The target is a DUF2947 family protein from Oceanospirillaceae.

Target sequence: MSNYVPLSSFSKSWVFNRQDPFVSEEDKREIKWLSESKAADIWRDYISANHLHPELLKEEDWVVDTANEAGREAWEPRWESEEESLPDFVVEHLSHWGDDTKVFYCCSSDIVFETTWGVFKRTWKAFLFLDNGPVLVGRKKKQGVQFCTDGFARVLNRPV

Starting nanobody, numbered sequentially rather than by an antibody scheme: QVQLQESGGGLVQAGGSLRLSCAASGNIFSRRNTGWYRQAPGKEREFVASITVDDSIYYADSVKGRFTISRDNAKNTVYLQMNSLKPEDTAVYYCAVLRLGITTAVADVKYWGQGTQVTVSS

In silico complex, binder last:
């Protein structure tokens, strides 16, 4: 059984098919929707063993623990503007991720997308139509970013 | 920062029509759910109509069949065509930008316009 499900079968796949923001067919091919079982593995390993959605995370989860937050700034103004790049403070926090670094866009324990950091930097505005508190993490990386429903992006480090 | 500016309000006789426009800075209307709300004197602000980024449209029961919401993404403008106006439609009308997934809730409006007065005389 594949770890991937066709992106076109995702109920909100329209977010990747807009004229604005545009996602190229080349980039879309690199956006992988994970099977539920694989999504659950990634969520458990990177986000929470105990809580299944960003709204349910508690202080014992590293993501919401304030000790792990290195900063926060608004993401929505950049998203709403003509500027295509991610907010500078997000890019700076993730500055040692290479373009080929695998990343996971974690919406919930059963909805996780895999792509590369390079593709995510080009396509982040399409991803952020899925904006109910998703957490971006890198494979085998300690850095992360949560795009919160209040409009702030929290840059994070997983504890050692 | 998003700025919303309504226009097209005024005084009209019952049975008449008005067309409201809402212009915005940036590409907001192609990227956010948007809507129209209204507030009559002494009343709470209430939902009128909304249009989602994927073109779903919702109306309050009191305006259904008489009002039409539309969007022109090239002009970054949202419209409210109001036909068969009644005195009870008298209110300040507000353009609004919503969170994704929100279609009617006042509490979840992200940005409000300044409002435009509509007065329907009997």

All structures and outcomes here are computed predictions, not measurements.

Problem: How does I28->Y, in the nanobody's CDR1, compare with the starting design?

Solution: The change is predicted to be neutral and is not kept. Neither design has a reliable placement on the target, so their contacts cannot be compared.

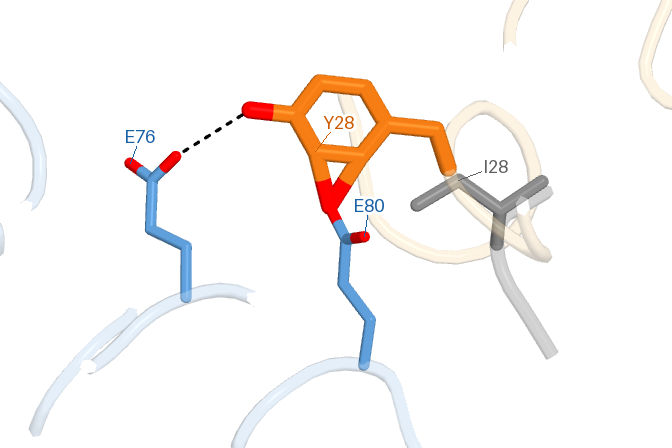
I28->Y near target E76 and E80, with the old side chain gray, the new one orange and target residues blue. The close-ups each come from a single predicted structure, whose polar contacts are dashed; some don't hold up in repeat predictions, and the text doesn't count them.

Problem: What does K110->H in CDR3 do?

Solution: It ranks about the same and is set aside. Replacing a positive charge with a mostly neutral ring leaves the binding mode uncertain.

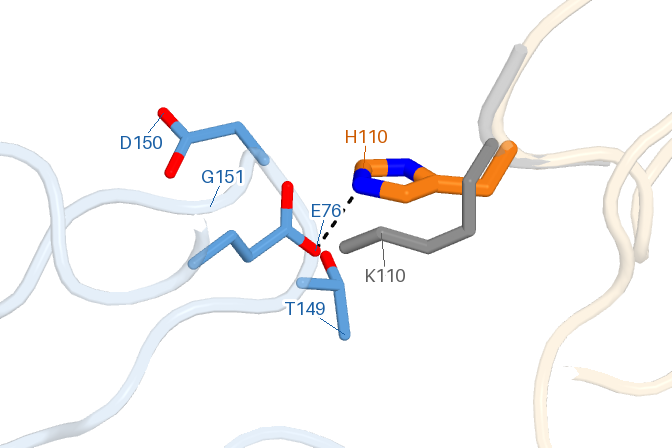
K110->H near target E76, T149, D150 and G151, with the old binder overlaid on the new pose.

Problem: How does V53->W in CDR2 fare?

Solution: This variant underperforms in silico. The indole may be too bulky, but neither design docks convincingly enough for contacts to explain the result.

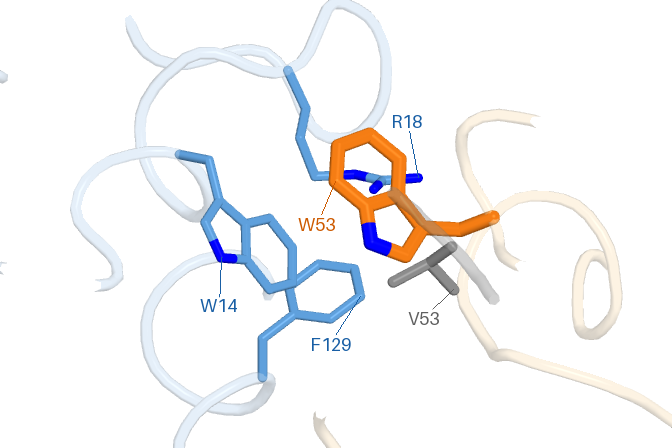
V53->W with target W14, R18 and F129.

Problem: What is the effect of S30->T in CDR1?

Solution: The calculation is indifferent, so the starting design stays. Previously there was no dependable pose; now T30 hydrogen-bonds to target R18, though through its backbone, which needs no added methyl group.

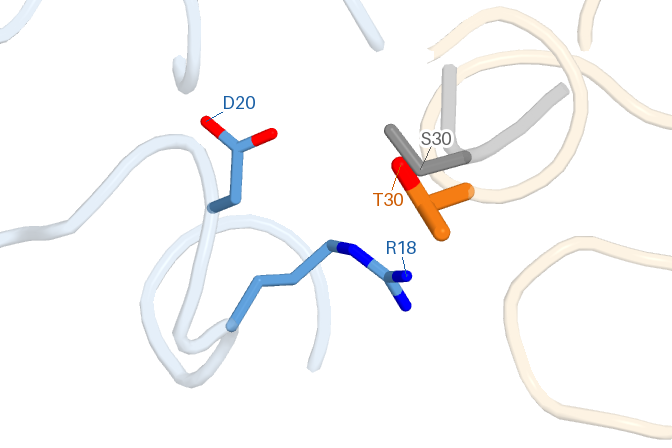
S30->T with target R18 and D20.

Problem: How does R99->Q in CDR3 rank?

Solution: It comes out roughly level and is dropped. With or without this charge, the nanobody's placement is unresolved.

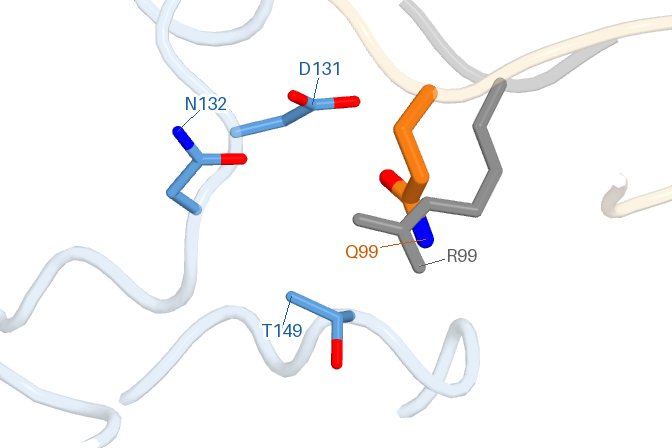
R99->Q near target D131, N132 and T149.

Problem: What follows from R32->Y in CDR1?

Solution: The variant outperforms the start in silico and becomes the best design so far. A defined pose emerges, with Y32 lying against target W79 and E80 and hydrogen-bonding to E80. Tyrosine plausibly suits this helix by offering a nonpolar face to the tryptophan and a hydroxyl to the acid.

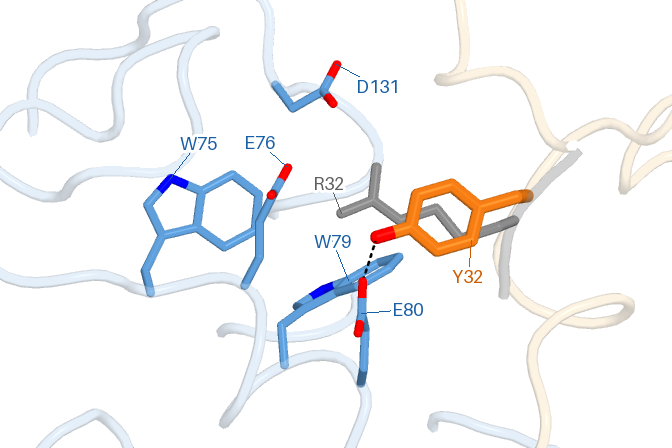
R32->Y with target W75, E76, W79, E80 and D131.

Problem: With Y32 in place, how does L100->R in CDR3 fare?

Solution: It is predicted to be beneficial and is carried forward. L100 rested against target F129, whereas R100 lies along target W79 and D131 and forms a salt bridge with D131. That charge pairing seems to outweigh the loss of binder R99's hydrogen bond to the target T149 backbone.

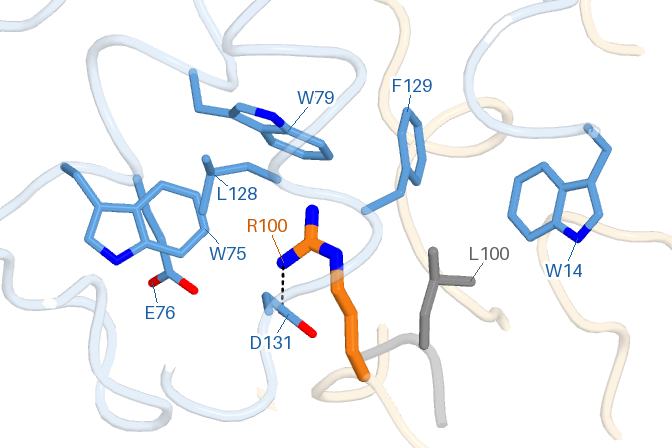
L100->R with target residues including W79, F129 and D131.

Problem: What happens with I28->N in CDR1?

Solution: The calculation disfavors it. I28 sat against target E80, and N28 instead hydrogen-bonds to that residue's backbone. Nonpolar contact is apparently worth more here than the new bond.

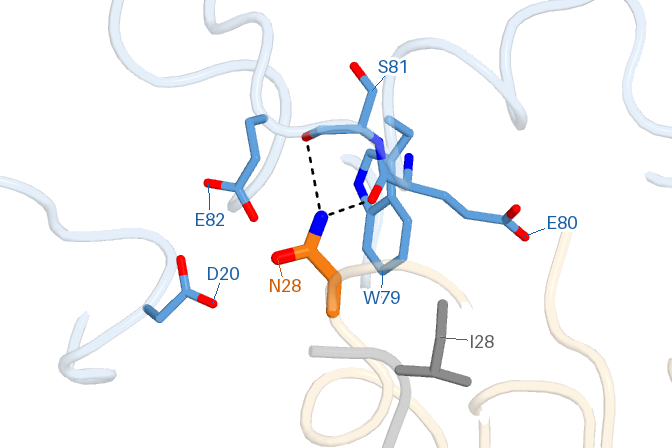
I28->N with target D20, W79, E80, S81 and E82.

Problem: How does I102->A in CDR3 compare?

Solution: It ranks better and is kept. Neither side chain consistently touches the target, but contacts appear elsewhere: binder N27 meets target D20, binder Y32 hydrogen-bonds to target E76, and binder R100 reaches target W75. The effect looks indirect, perhaps through how the loop settles.

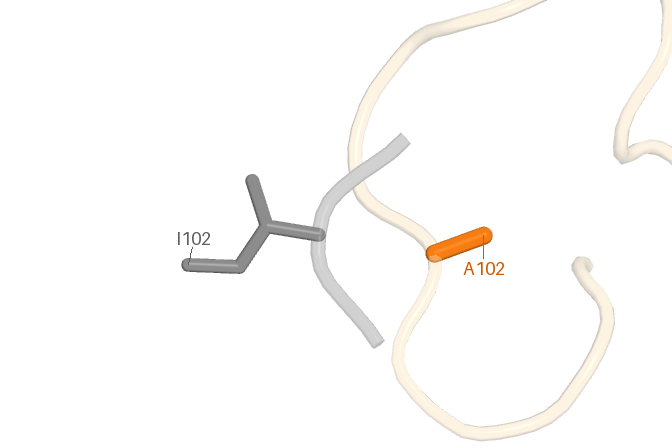
I102->A, with the old binder overlaid on the new pose and no target residue close enough to draw.

Problem: What does R100->L do in this background?

Solution: It is predicted to be deleterious, so R100 stays. Arginine made salt bridges with target E76 and D131, hydrogen-bonded to the T149 backbone and touched W75; leucine only leans on W79 and D131. Binder R31 also loses target P21, and binder Y32 its bond to target E76. This acidic patch appears to want a long, positive side chain.

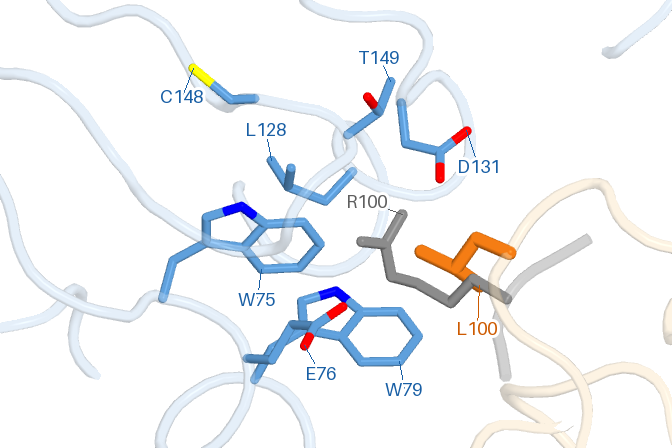
R100->L with target residues including W75, E76, W79, D131 and T149.

Problem: What is the outcome of Y111->K in CDR3?

Solution: The ranking barely moves, and Y111 is retained. Tyrosine touched and hydrogen-bonded to target E80, while lysine finds no stable partner, and binder I28 loses E80 too. Binder K110 switches its salt bridge from target E76 to E80, which may compensate.

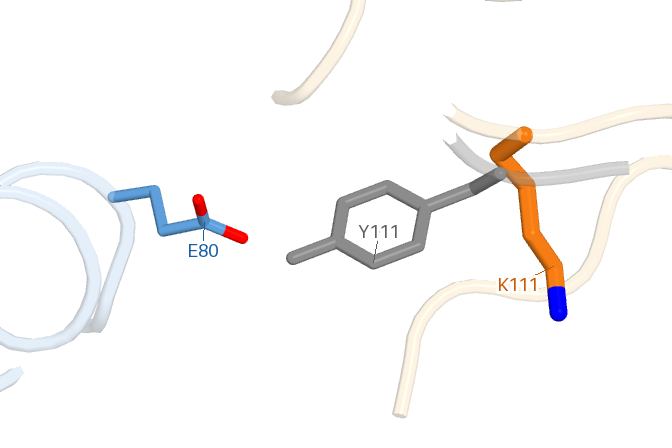
Y111->K with target E80.

Problem: How does R31->K in CDR1 rank?

Solution: It ranks far worse. R31 formed a salt bridge with target D20, contacted P21 and W79, and hydrogen-bonded to the W79 backbone, despite the like charge of target K125 nearby. K31 manages only W79 contact and a bond to the E80 backbone. Binder N27 and S30 also lose target D20, and binder Y32 its bond to target E76. Charge alone seems insufficient; arginine's broad, flat end may be what fits.

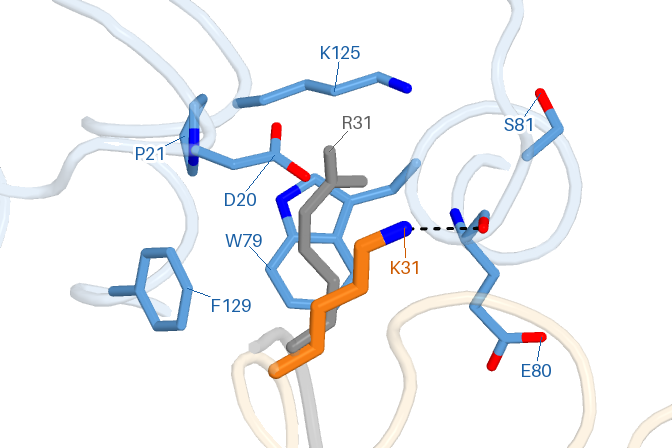
R31->K with target residues including D20, P21, W79, E80 and K125.

Problem: What do Y32->L + T34->S, both in CDR1, do together?

Solution: The pair is favored by the calculation and carried forward. L32 still touches target W79 and E80 but lacks tyrosine's hydrogen bonds to E76 and E80. Position 34 makes no lasting target contact either way. Binder R31 gains a bond to the target S81 backbone, binder K110 shifts its salt bridge from target E76 to E80, and binder Y111 stops resting against E80. Neither change can be credited alone, though the hydroxyl at 32 looks dispensable.

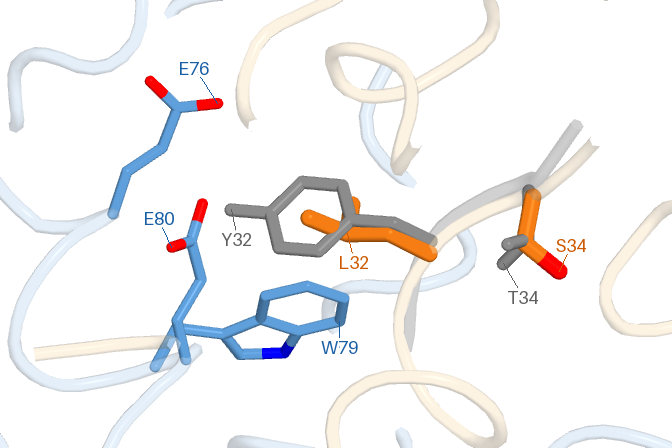
Y32->L + T34->S with target E76, W79 and E80.

Problem: How does R31->Y in CDR1 fare?

Solution: It outperforms the best design so far in silico and replaces it. Arginine's salt bridge to target D20 and its bonds to the W79 and S81 backbones give way to a hydrogen bond with D20 and broad contact with D20, P21, W79, E80, K125 and F129. Binder R100 gains target W79, while binder S30 loses its bond to target D20 and binder L32 eases away from target E80. A flat, neutral ring probably fills this site better and avoids repelling K125.

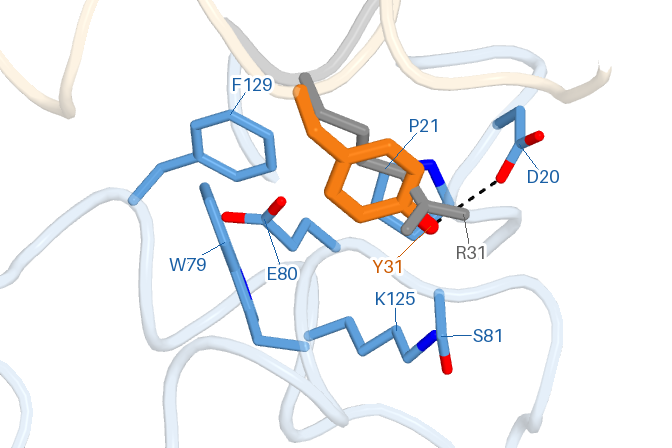
R31->Y with target residues including D20, P21, W79, K125 and F129.

Problem: What results from L32->R + D55->G, in CDR1 and CDR2?

Solution: The calculation strongly disfavors the pair. L32 only grazed target W79 and E80, and R32 forms salt bridges with E76 and E80. However, binder K110 loses its own bridge to E80, and binder Y31 no longer presses against target D20. Position 55 has no persistent target contact before or after. Arginine may compete with K110, or glycine may loosen CDR2; this variant cannot separate the two.

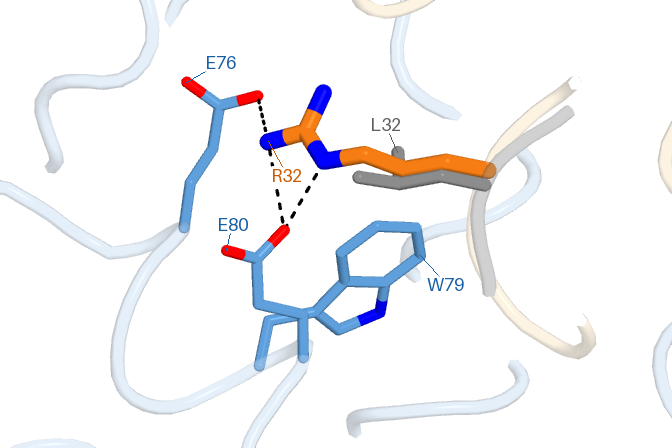
L32->R with target E76, W79 and E80.

Problem: What does D54->S in CDR2 do?

Solution: The variant underperforms by a wide margin in silico. D54 lay against target W14, and with serine the nanobody has no reliable pose. That one contact hardly explains so large a drop; aspartate may also support the loop's shape.

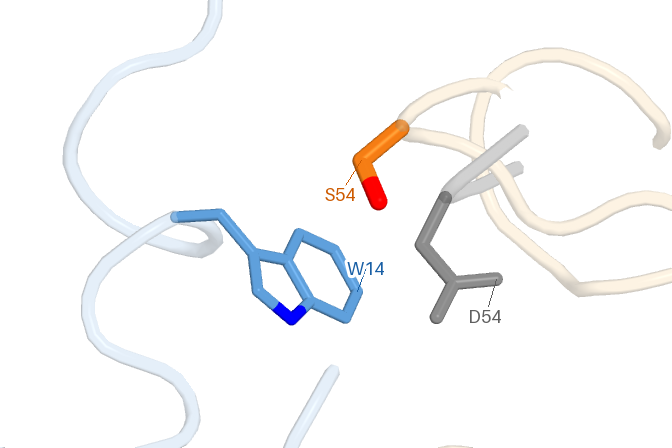
D54->S with target W14.

Problem: How does N27->Y in CDR1 compare?

Solution: It is predicted to be strongly deleterious. N27 hydrogen-bonded to target D20, whereas Y27 lies against target E80, which binder I28 and Y31 both lose. Binder R100 also loses target W79, although binder S30 gains a bond to target R18. The ring seems to displace its neighbors.

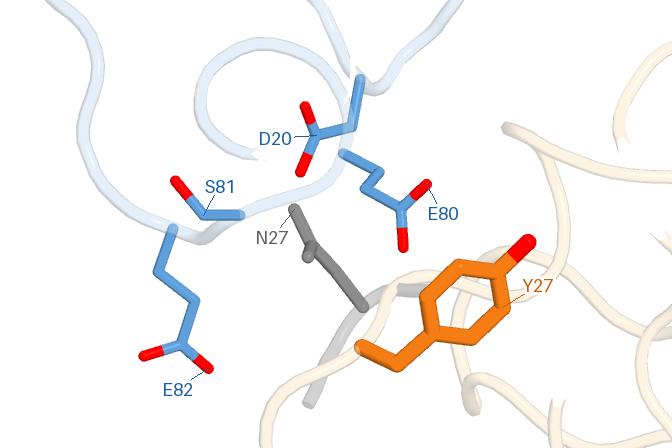
N27->Y with target D20, E80, S81 and E82.

Problem: What does R100->L do now that the binder has Y31, L32 and S34?

Solution: It ranks much worse. Leucine keeps contact with target W79 and D131 but gives up W75, the salt bridges to E76 and D131, and the bond to the T149 backbone. Binder Y31 loses target E80, and new contacts from binder L32 to target W79 and binder Y111 to target E80 apparently cannot replace arginine's polar network.

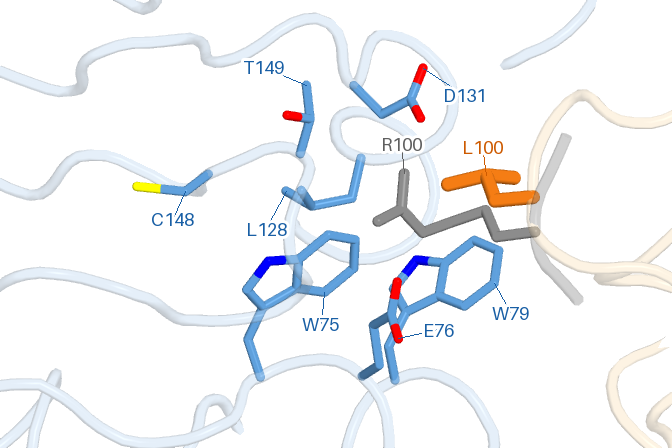
R100->L with target residues including W75, E76, W79, D131 and T149.

The best design overall carries R31->Y + R32->L + T34->S + L100->R + I102->A. It ranks far better than the start and has a confidently predicted interface.

Final sequence: QVQLQESGGGLVQAGGSLRLSCAASGNIFSYLNSGWYRQAPGKEREFVASITVDDSIYYADSVKGRFTISRDNAKNTVYLQMNSLKPEDTAVYYCAVLRRGATTAVADVKYWGQGTQVTVSS

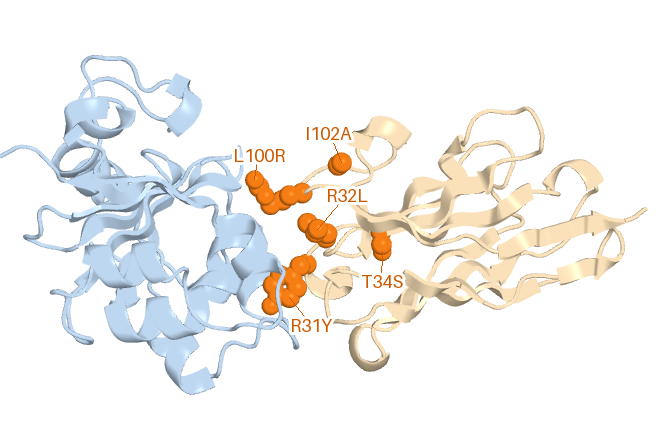
The final complex, with the target pale blue, the binder pale orange and side chains that differ from the start as orange spheres.

For this target, the predictions favor two main anchors. One is a flat, hydrogen-bonding side chain at binder position 31, with tyrosine the best of those tried, set among target D20, P21, W79, E80, K125 and F129. The other is arginine at 100, lying against target W75 and W79 and pairing with E76 and D131.

Around these anchors, the predictions favor small, polar N27 bonding to target D20, nonpolar I28 against target E80, and an uncharged residue at 32. In CDR2, V53 contacts target W14 and F129, and D54 contacts W14; the backbones of binder S30 and V53 bond to target R18. Binder K110 and Y111 both engage target E80, though Y111 appears replaceable. Away from the contacts, alanine is preferred to isoleucine at 102.

The calculations argue against tyrosine at 27, asparagine at 28, lysine at 31, tryptophan at 53, serine at 54, leucine at 100, and arginine at 32 combined with glycine at 55. Although much of the site is acidic, positive charge seems to help only where the side chain also fits.